Editing an antibody Fv against a DUF86 domain-containing protein

The target is a DUF86 domain-containing protein from Cytophagales.

Target sequence: MTAYTQQLEEFIQDVLITIHANIRDLEEKKSFADPEEHDYIDGRLFSYIEMMAVLRASARDAGIDPAAIGL

Starting Fv, numbered sequentially along each chain: VH: QVQLVQSGPEVKKPGASVKVSCKASGYTFLLYYMSWVRQAPGQGLEWLGWIDPSDGGTNYAQKFQGRVTMTTDTSTSTASMELRSLRSDDTAVYYCARAELIYLSVKRGRFSYSLGPWGQGTLVTVSS VL: DIQMTQSPVSLSASVGDRVTITCRASQSIGSSLNWYQQKPGRAPKLLIYYATLLQTGGPSRFSGRGSETEFSLTISSLQPEDFATYYCQQGSSDSATFGQGTKLEIK

A model of the two together, with the target as the first chain:
């Protein structure tokens, strides 16, 4: 494995960590938010759903199982 | 609060099929894989596979390839598992369990899938 | 599929004992190893994740160790509610395979 390849893998994993942390934070906030805040939080979660769909589709197109890389 | 509620018990004859459903609530259904695990009486846990609700992608355990089909209905947040060509040794409690991705906040890039929460289990009995 | 082998299959111990259960993976899984506790008639419950991290609200007498292919779960001072079956599960691949379980019984 080249040093460049290793750097790309670490970069991708750092990005995925941040994405999943943001999703978990939104879900936690929803668990104690007032009902009138739910539409806003759901809107943000929906944006992550769309982003994850793009990432998962791109991984499959590249021949990568999304589950194998933490998607 | 996250909940997984499964369909009721089934009694089937050898050669038949069974479909077990699992209705999810309290979380964003499309963002998490759903896993299916069974446990025969007095035996250990056996993973059947999992499904990605966002695109229907599945990974099945080798033992069940060709006999299992997993699906989701995103409009009702429901996952289903169908096991075909039943035999008496398919008698078991079948569980759905959400796959949760865990990262360590202090370590770069390492992740693990754990299973939880679990449904209450569905007993499937296969007898002649 | 990655195969997980637990030992022992069963273990008898007394309240207050120190107990260790082991789990071996057929290939390296880094630290992507979880431990579950299951009591009769109930669904399994996550106890330890990522080899060493105790699930929130879990008792501090439980600890996990190991990496790569060799892992262990230790209960430092066994309590009556700890008599259960314990399973390891690998979480590093596109499958989620379990060890065969270790039944911990009161002596």
């Amino acid at each position: 494995m080249t040093a460049y390849t290793q750097q790309l893998e670490e970069f991708i994993q750092d990005v995925l960590i941040t994405i999943h942390a943001n999703i978990r934070d939104l879900e936690e906030k929803k668990s104690f938010a007032d009902p009138e805040e739910h539409d806003y939080i759901d809107g943000r979660l929906f944006s992550y759903i769309e982003m994850m769909a793009v990432l998962r589709a791109s991984a499959r197109d590249a021949g990568i199982d999304p589950a194998a890389i933490g998607l | 609060q996250v909940q997984l509620v499964q369909s009721g018990p089934e009694v089937k004859k050898p050669g038949a099929s069974v479909k077990v459903s699992c209705k999810a609530s309290g979380y964003t259904f499309l963002l998490y894989y759903m896993s299916w695990v069974r446990q025969a009486p007095g035996q250990g846990l056996e993973w059947l596979g999992w499904i990605d609700p966002s695109d229907g992608g599945t990974n099945y355990a080798q033992k069940f390839q060709g006999r299992v089909t997993m699906t989701t209905d995103t409009s009702t947040s429901t996952a289903s598992m169908e096991l075909r060509s039943l035999r008496s040794d398919d008698t078991a409690v079948y569980y759905c369990a959400r796959a949760e991705l865990i990262y360590l906040s202090v370590k770069r890039g390492r992740f693990s899938y754990s299973l939880g929460p679990w449904g209450q289990g569905t007993l499937v009995t296969v007898s002649s | 599929d990655i195969q997980m082998t637990q030992s022992p299959v069963s273990l008898s111990a007394s309240v207050g004992d120190r107990v260790t259960i082991t789990c071996r993976a057929s290939q390296s899984i880094g630290s992507s190893l979880n431990w579950y506790q299951q009591k009769p008639g109930r669904a399994p419950k996550l106890l330890i994740y990522y080899a060493t991290l105790l699930q929130t609200g879990g008792p501090s007498r439980f600890s996990g160790r190991g990496s790569e292919t060799e892992f262990s779960l230790t209960i430092s001072s066994l309590q009556p509610e700890d008599f259960a079956t314990y399973y390891c599960q690998q979480g590093s691949s596109d499958s989620a395979t379990f060890g065969q379980g270790t039944k911990l019984e009161i002596k």

None of these antibodies has been made or assayed, so every structure and binding effect is a prediction.

1. The first candidate combines heavy D52M, S54D and Y113W, and the predicted outcome against the starting Fv is a large gain. The starting Fv cannot be placed reliably on the target, so there are no earlier contacts to compare. In CDR-H2, heavy M52 now lies against target R56 and heavy D54 forms a salt bridge with it. In CDR-H3, heavy W113 covers target A67, G70 and L71 and hydrogen bonds to the A67 backbone. The edits share the credit, and this candidate becomes the parent.

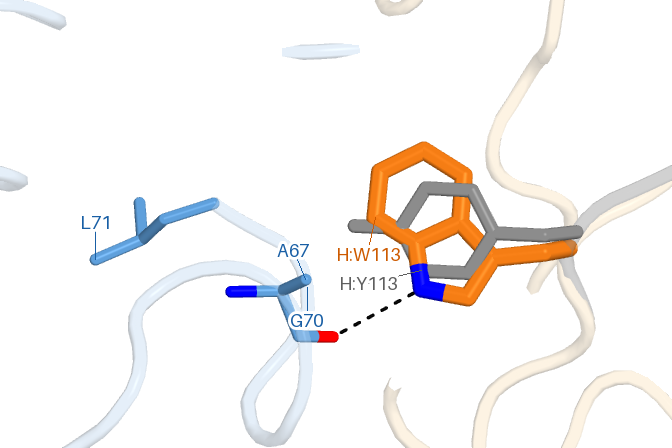
Heavy Y113W beside target A67, G70 and L71, with the old side chain in gray, the new one in orange and target residues in blue. Each close-up shows one of several predicted models, with close polar atoms joined by dashes; the text goes by what most predictions agree on, which may be fewer bonds.

2. The heavy L30I form of the antibody is predicted to grip the target less tightly than the parent. Both leucine and isoleucine at this CDR-H1 position touch target I49. Heavy T28 loses its own contact with I49, while heavy Y32 gains a hydrogen bond to target E27. Branching closer to the backbone may make the loop fit less well.

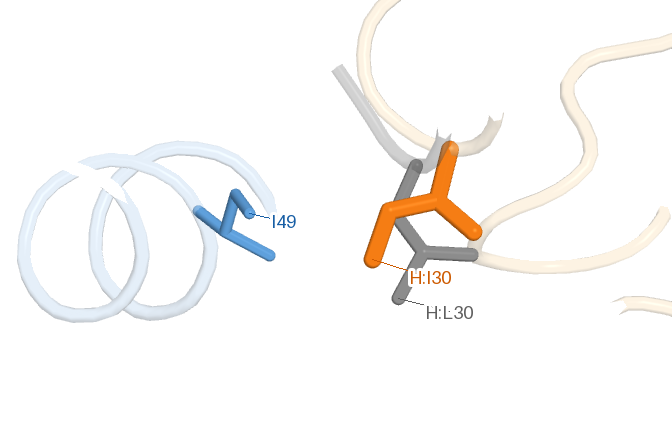
Heavy L30I next to target I49.

3. The modeled complex suggests that heavy T28F, D55V and Y103E together loosen binding sharply. Heavy F28 trades threonine's hydrogen bonds to target E27 for wider contact with target D42, L45, F46 and I49. Heavy V55 rests against target R56 but cannot keep aspartate's salt bridge to target R60. Heavy E103 stays on target I17, putting a charge beside a nonpolar side chain. The blame cannot be assigned to any one edit.

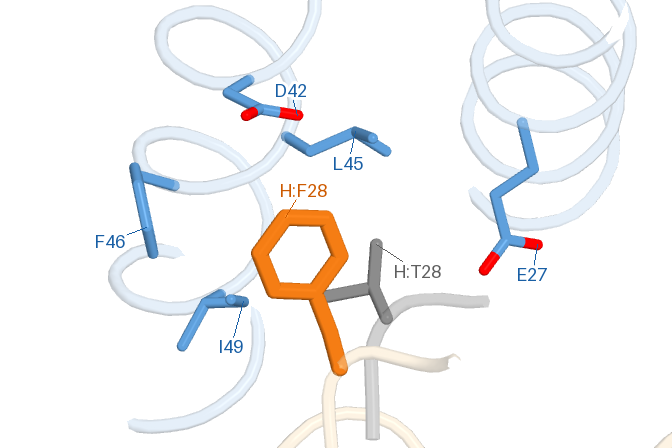
Heavy T28F among target E27, D42, L45, F46 and I49.

4. With heavy Y103R, predicted binding stays about where it was. The tyrosine in CDR-H3 touches target I17, and arginine keeps that contact while also reaching target A21. Its long carbon stem can probably stand in for the ring, so the position does not seem to need an aromatic residue. The parent is kept.

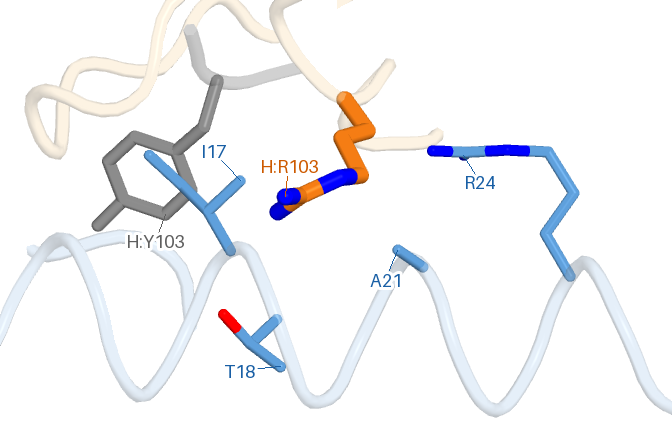
Heavy Y103R near target I17, A21 and R24, with the parent laid onto the new pose.

5. When heavy L31N is introduced, the modeled complex is weaker. Leucine spans target I23 and I49, whereas asparagine touches only I49. Heavy T28 also loses its backbone hydrogen bond to target E27, although heavy Y32 gains a bond to that residue. A polar amide is probably a poor match for this nonpolar patch.

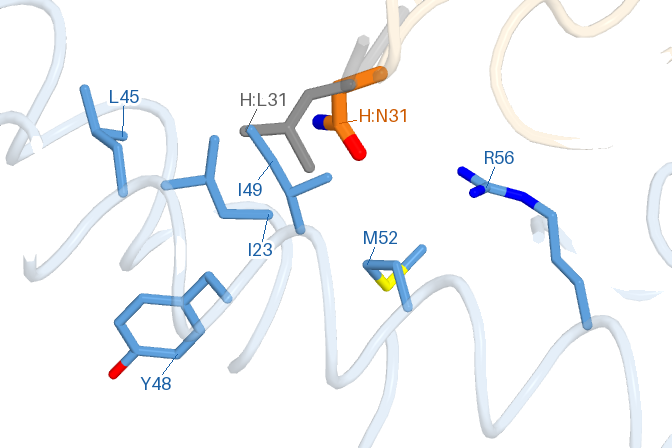
Heavy L31N near target I23, Y48 and I49.

6. For heavy L31V, the computed outcome relative to the parent is a loss. Valine still touches target I23 and I49, but heavy T28 slips off I49, and a new contact between heavy Y103 and target H20 does not make up the difference. Taken with the asparagine result, this suggests that heavy position 31 needs leucine's reach and shape as well as its nonpolar character.

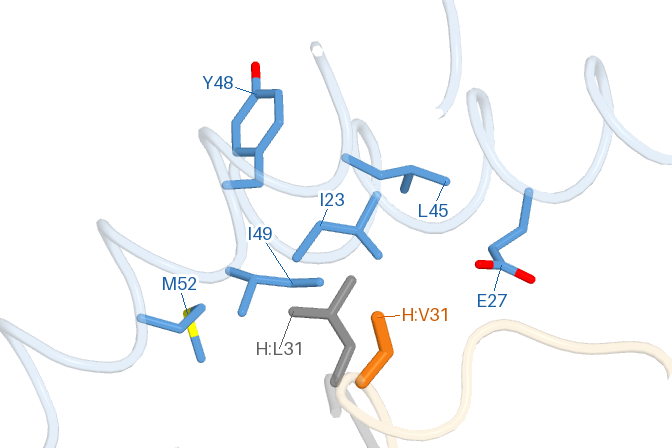
Heavy L31V near target I23, Y48 and I49.

7. The heavy T28L candidate is expected to hold the target about as tightly as the parent. Leucine gives up threonine's hydrogen bonds to target E27 and its contact with target I49, settling against target L45 instead. Meanwhile heavy Y32 forms a hydrogen bond to E27, which may compensate. The bonds made by heavy T28 thus appear replaceable, but the parent stands.

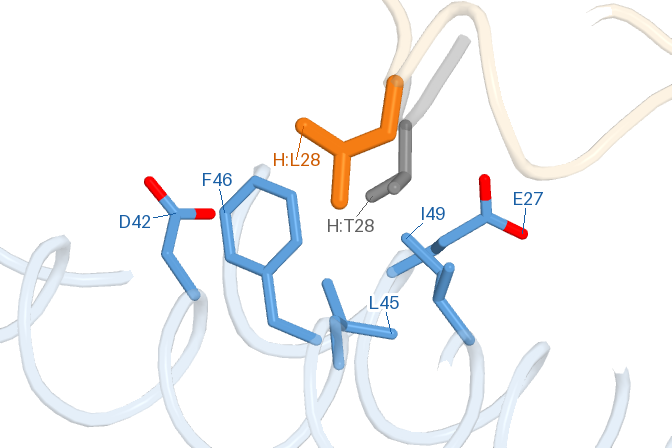
Heavy T28L near target E27, L45 and I49.

8. Modeling suggests that heavy Y32K leaves binding essentially unchanged. The tyrosine leans against target E27, and lysine turns this into a salt bridge. Another forms between heavy D55 and target R56. Surface charge pairs often return little more than the cost of shedding their water, which may be why they bring no advantage here.

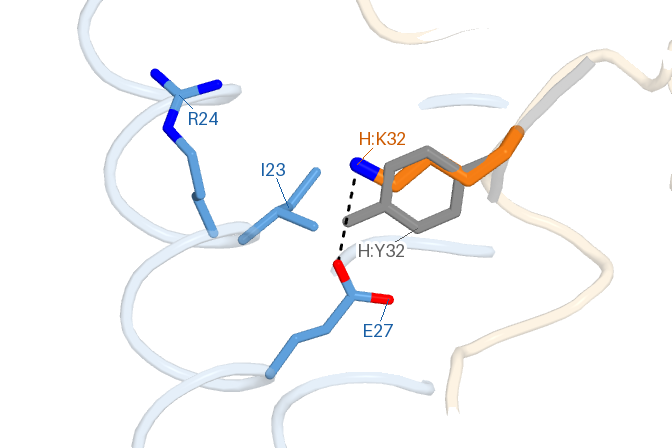
Heavy Y32K near target I23, R24 and E27.

9. On making heavy Y27L, computed binding holds roughly steady. Tyrosine at this CDR-H1 position only grazes target E27, while leucine nestles against target D42, L45 and F46. Next door, heavy T28 loses its hydrogen bonds to E27 and heavy Y32 picks one up. The gains and losses seem to cancel.

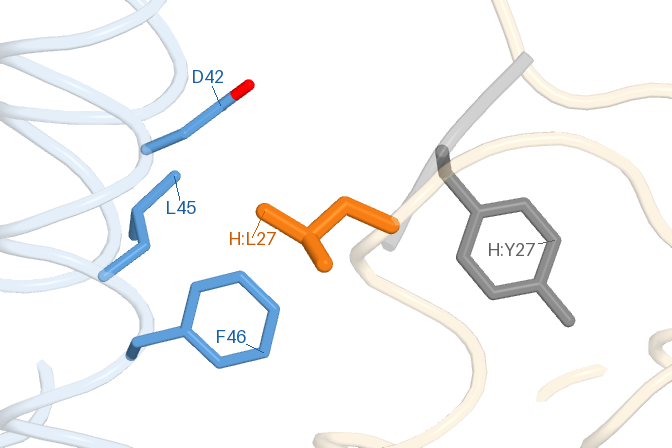
Heavy Y27L near target D42, L45 and F46, with the parent laid onto the new pose.

10. When heavy W113Y restores the starting residue, the predicted complex is about as tight as the parent's. Tyrosine keeps the hydrogen bond to the target A67 backbone but loses tryptophan's close fit over A67, G70 and L71. The larger ring therefore looks dispensable, and the first candidate's gain probably owes more to the CDR-H2 edits. The parent retains heavy W113.

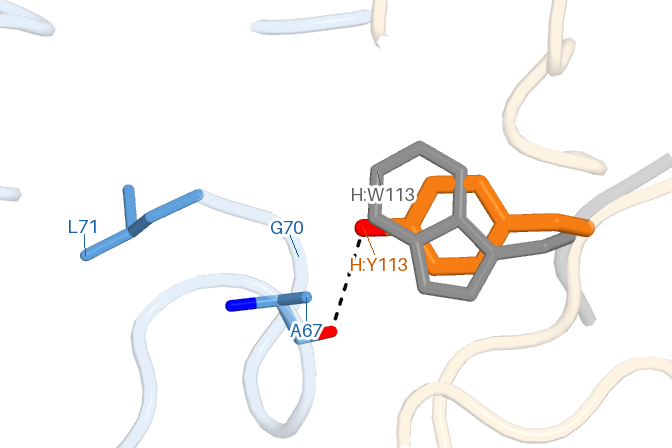
Heavy W113Y beside target A67, G70 and L71.

11. The predicted result of heavy Y27K, compared with the parent, is a setback. Lysine exchanges tyrosine's glancing contact with target E27 for contact with target F46, but forms no salt bridge. Heavy T28 shifts toward target L45, losing its backbone hydrogen bond to E27 and its hold on target I49. Unlike leucine, lysine may offer too little to offset disturbing its neighbor.

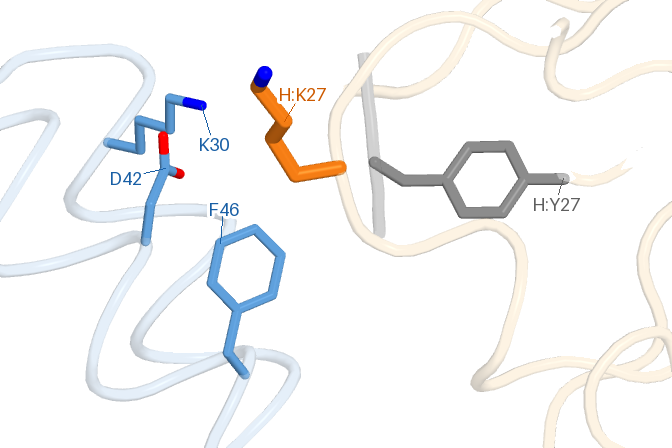
Heavy Y27K near target K30, D42 and F46, with the parent laid onto the new pose.

12. Carrying heavy Y27R, the antibody is predicted to bind less tightly. Arginine reaches a partner that tyrosine does not, forming a salt bridge with target D42. Yet heavy T28 again loses its backbone bond to target E27 and its contact with target I49. Both positive residues fare worse than leucine here, which suggests that this position suits an uncharged side chain.

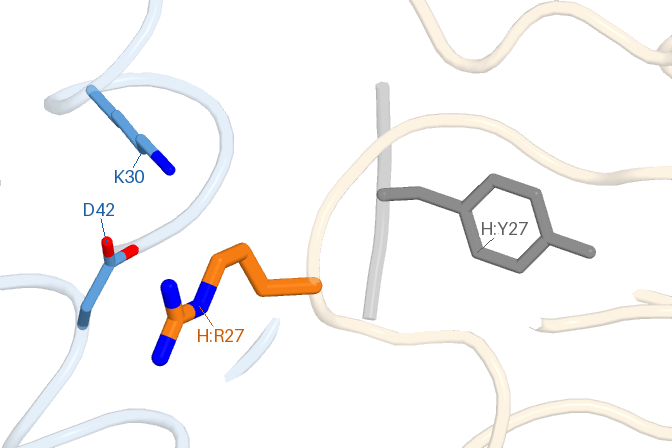
Heavy Y27R near target K30 and D42, with the parent laid onto the new pose.

13. The model indicates that heavy Y33F greatly loosens binding. Phenylalanine keeps tyrosine's contacts with target A67 and L71 and adds target G70. Around it, however, heavy W50 leaves A67, heavy F111 leaves G70, and heavy N59 loses its hydrogen bond to target D65. Removing the hydroxyl may unsettle this whole region, though the contacts at the edited position do not explain so large a drop.

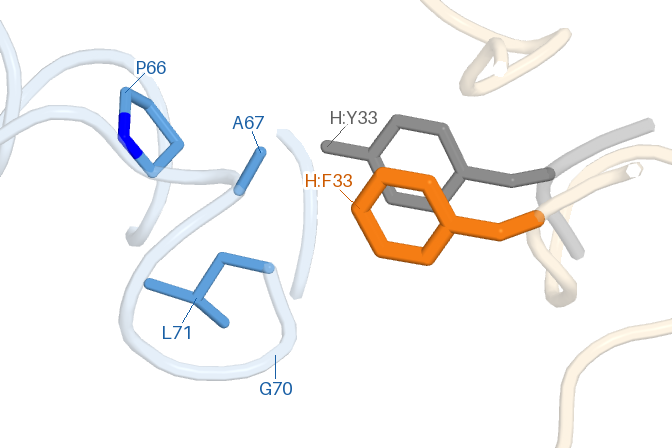
Heavy Y33F near target P66, A67, G70 and L71.

14. With light D94S, predicted binding goes up. The aspartate in CDR-L3 touches target A67 but sits close to target D65, another negative charge. Serine hydrogen bonds to D65, keeps the A67 contact and adds target A68. Replacing repulsion with a small hydrogen bond donor is the likely source of the gain. This candidate becomes the parent.

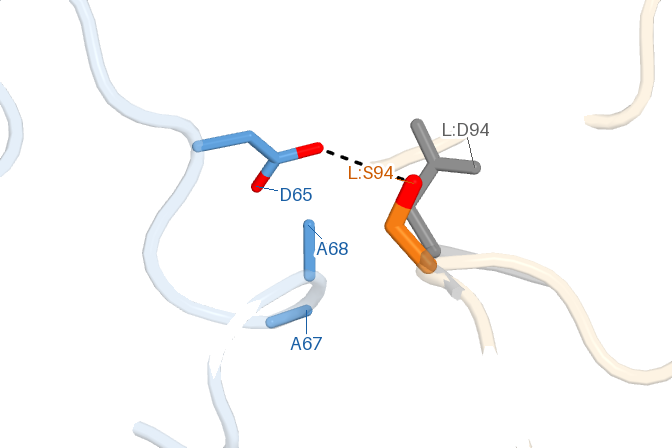
Light D94S beside target D65, A67 and A68.

15. When heavy L30W, Y33L and G57Q are introduced together, the complex is predicted to be far weaker. In the parent, heavy L30 touches target I49, heavy G57 skims target R60, and heavy Y33 lies against target A67 and L71, now with a hydrogen bond to the L71 backbone. The candidate has no dependable modeled position, so its contacts cannot be read. Added bulk at heavy positions 30 and 57 and the loss of the tyrosine are all plausible causes.

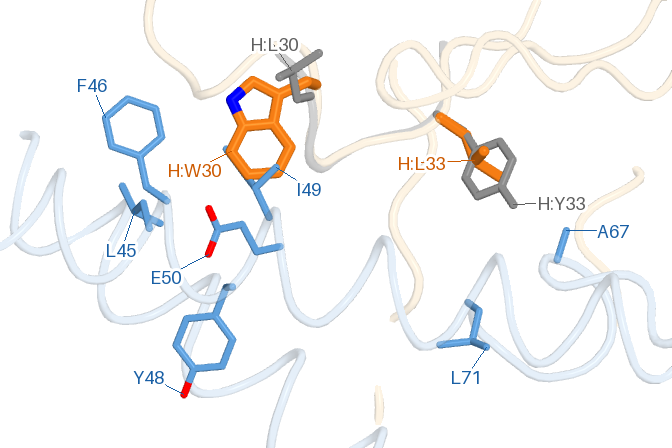
Heavy Y33L and L30W near target I49, A67 and L71, with the candidate laid onto the parent's pose.

16. For heavy L31V, Y33R and L101E combined, the computed outcome is a large loss. Heavy V31 keeps target I23 and I49, while heavy T28 again leaves I49. Heavy R33 preserves the hydrogen bond to the target L71 backbone but brings positive charge close to target R56. Heavy E101 keeps leucine's contacts with target H20 and G70 and adds a hydrogen bond to H20. The valine is unfavorable alone and repulsion may add to the cost, but the shares are unresolved.

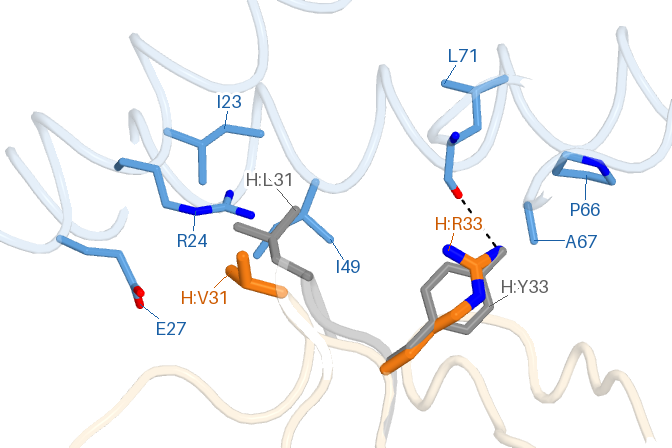
Heavy L31V and Y33R near target I23, I49, A67 and L71.

17. The heavy Y103G form is predicted to grip the target more tightly. In this parent the tyrosine lies against target I17 and H20, whereas glycine hardly reaches I17. Its CDR-H3 neighbors move in: heavy L101 and F111 now touch I17, and heavy E100 meets target R24. Glycine's small size or flexibility probably lets the loop sit closer, which bulky arginine would not allow. This candidate becomes the parent.

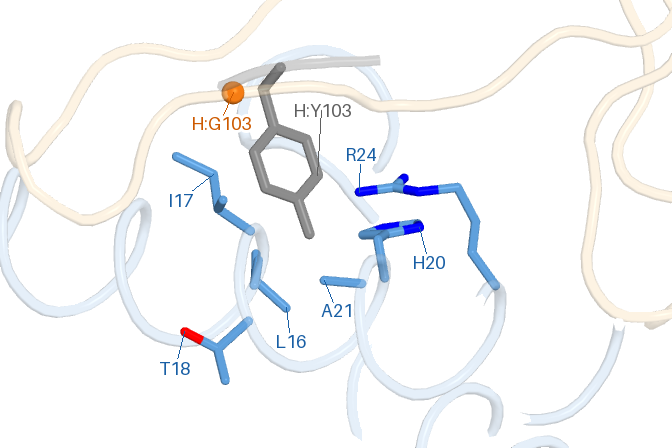
Heavy Y103G near target I17, H20 and R24.

18. The modeled complex suggests that heavy M52Y, D55Q and G109Q together loosen binding. Heavy Y52 lies against target R56 as methionine does, and heavy Q109, like the glycine, makes only faint contact near target Q13. Heavy Q55 gives up the salt bridge to target R60 and merely brushes target A53. Heavy D54 also loses its salt bridge to R56, which hydrogen bonds to heavy Y33 instead. The broken charge pairs are a plausible cause, although no edit is isolated.

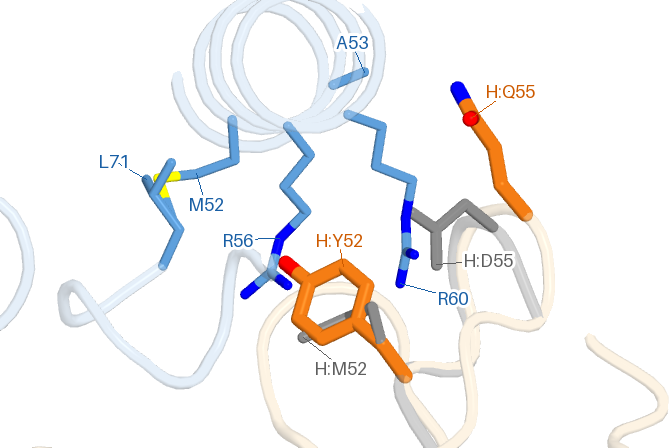
Heavy M52Y and D55Q near target A53, R56 and R60.

The best design is candidate 17, which carries heavy D52M, S54D, Y103G and Y113W with light D94S. It has a confidently modeled interface and is predicted to bind far better than the starting Fv.

Final Fv: VH: QVQLVQSGPEVKKPGASVKVSCKASGYTFLLYYMSWVRQAPGQGLEWLGWIMPDDGGTNYAQKFQGRVTMTTDTSTSTASMELRSLRSDDTAVYYCARAELIGLSVKRGRFSWSLGPWGQGTLVTVSS VL: DIQMTQSPVSLSASVGDRVTITCRASQSIGSSLNWYQQKPGRAPKLLIYYATLLQTGGPSRFSGRGSETEFSLTISSLQPEDFATYYCQQGSSSSATFGQGTKLEIK

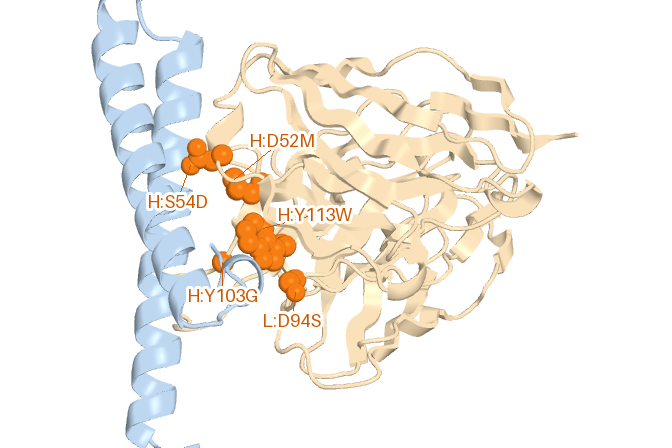
The final complex, with the target in pale blue, the antibody in pale orange and side chains that differ from the start as orange spheres.

Against this target, the predictions favor leucines at heavy 30 and 31, lying on the nonpolar patch of target I49, I23 and Y48. Even conservative replacements fall short. Nearby, heavy T28 and Y32 meet target E27 and tolerate some change, while heavy 27 does better without a positive charge.

The models favor acidic residues at heavy 54 and 55 to pair with target R56 and R60, with heavy M52 alongside R56, although the evidence comes from combined edits. Around target A67, G70 and L71, they favor tyrosine specifically at heavy 33 and accept tryptophan or tyrosine at heavy 113. Target D65 suits neutral hydrogen bond partners, heavy N59 and light S94, better than a facing negative charge.

In CDR-H3, the predictions favor glycine at heavy 103, with heavy L101 and F111 against target I17 and heavy E100 paired with target R24. Avoid placing like charges together, and avoid judging an edit by its own new contacts, since a new salt bridge can come at the expense of neighboring residues.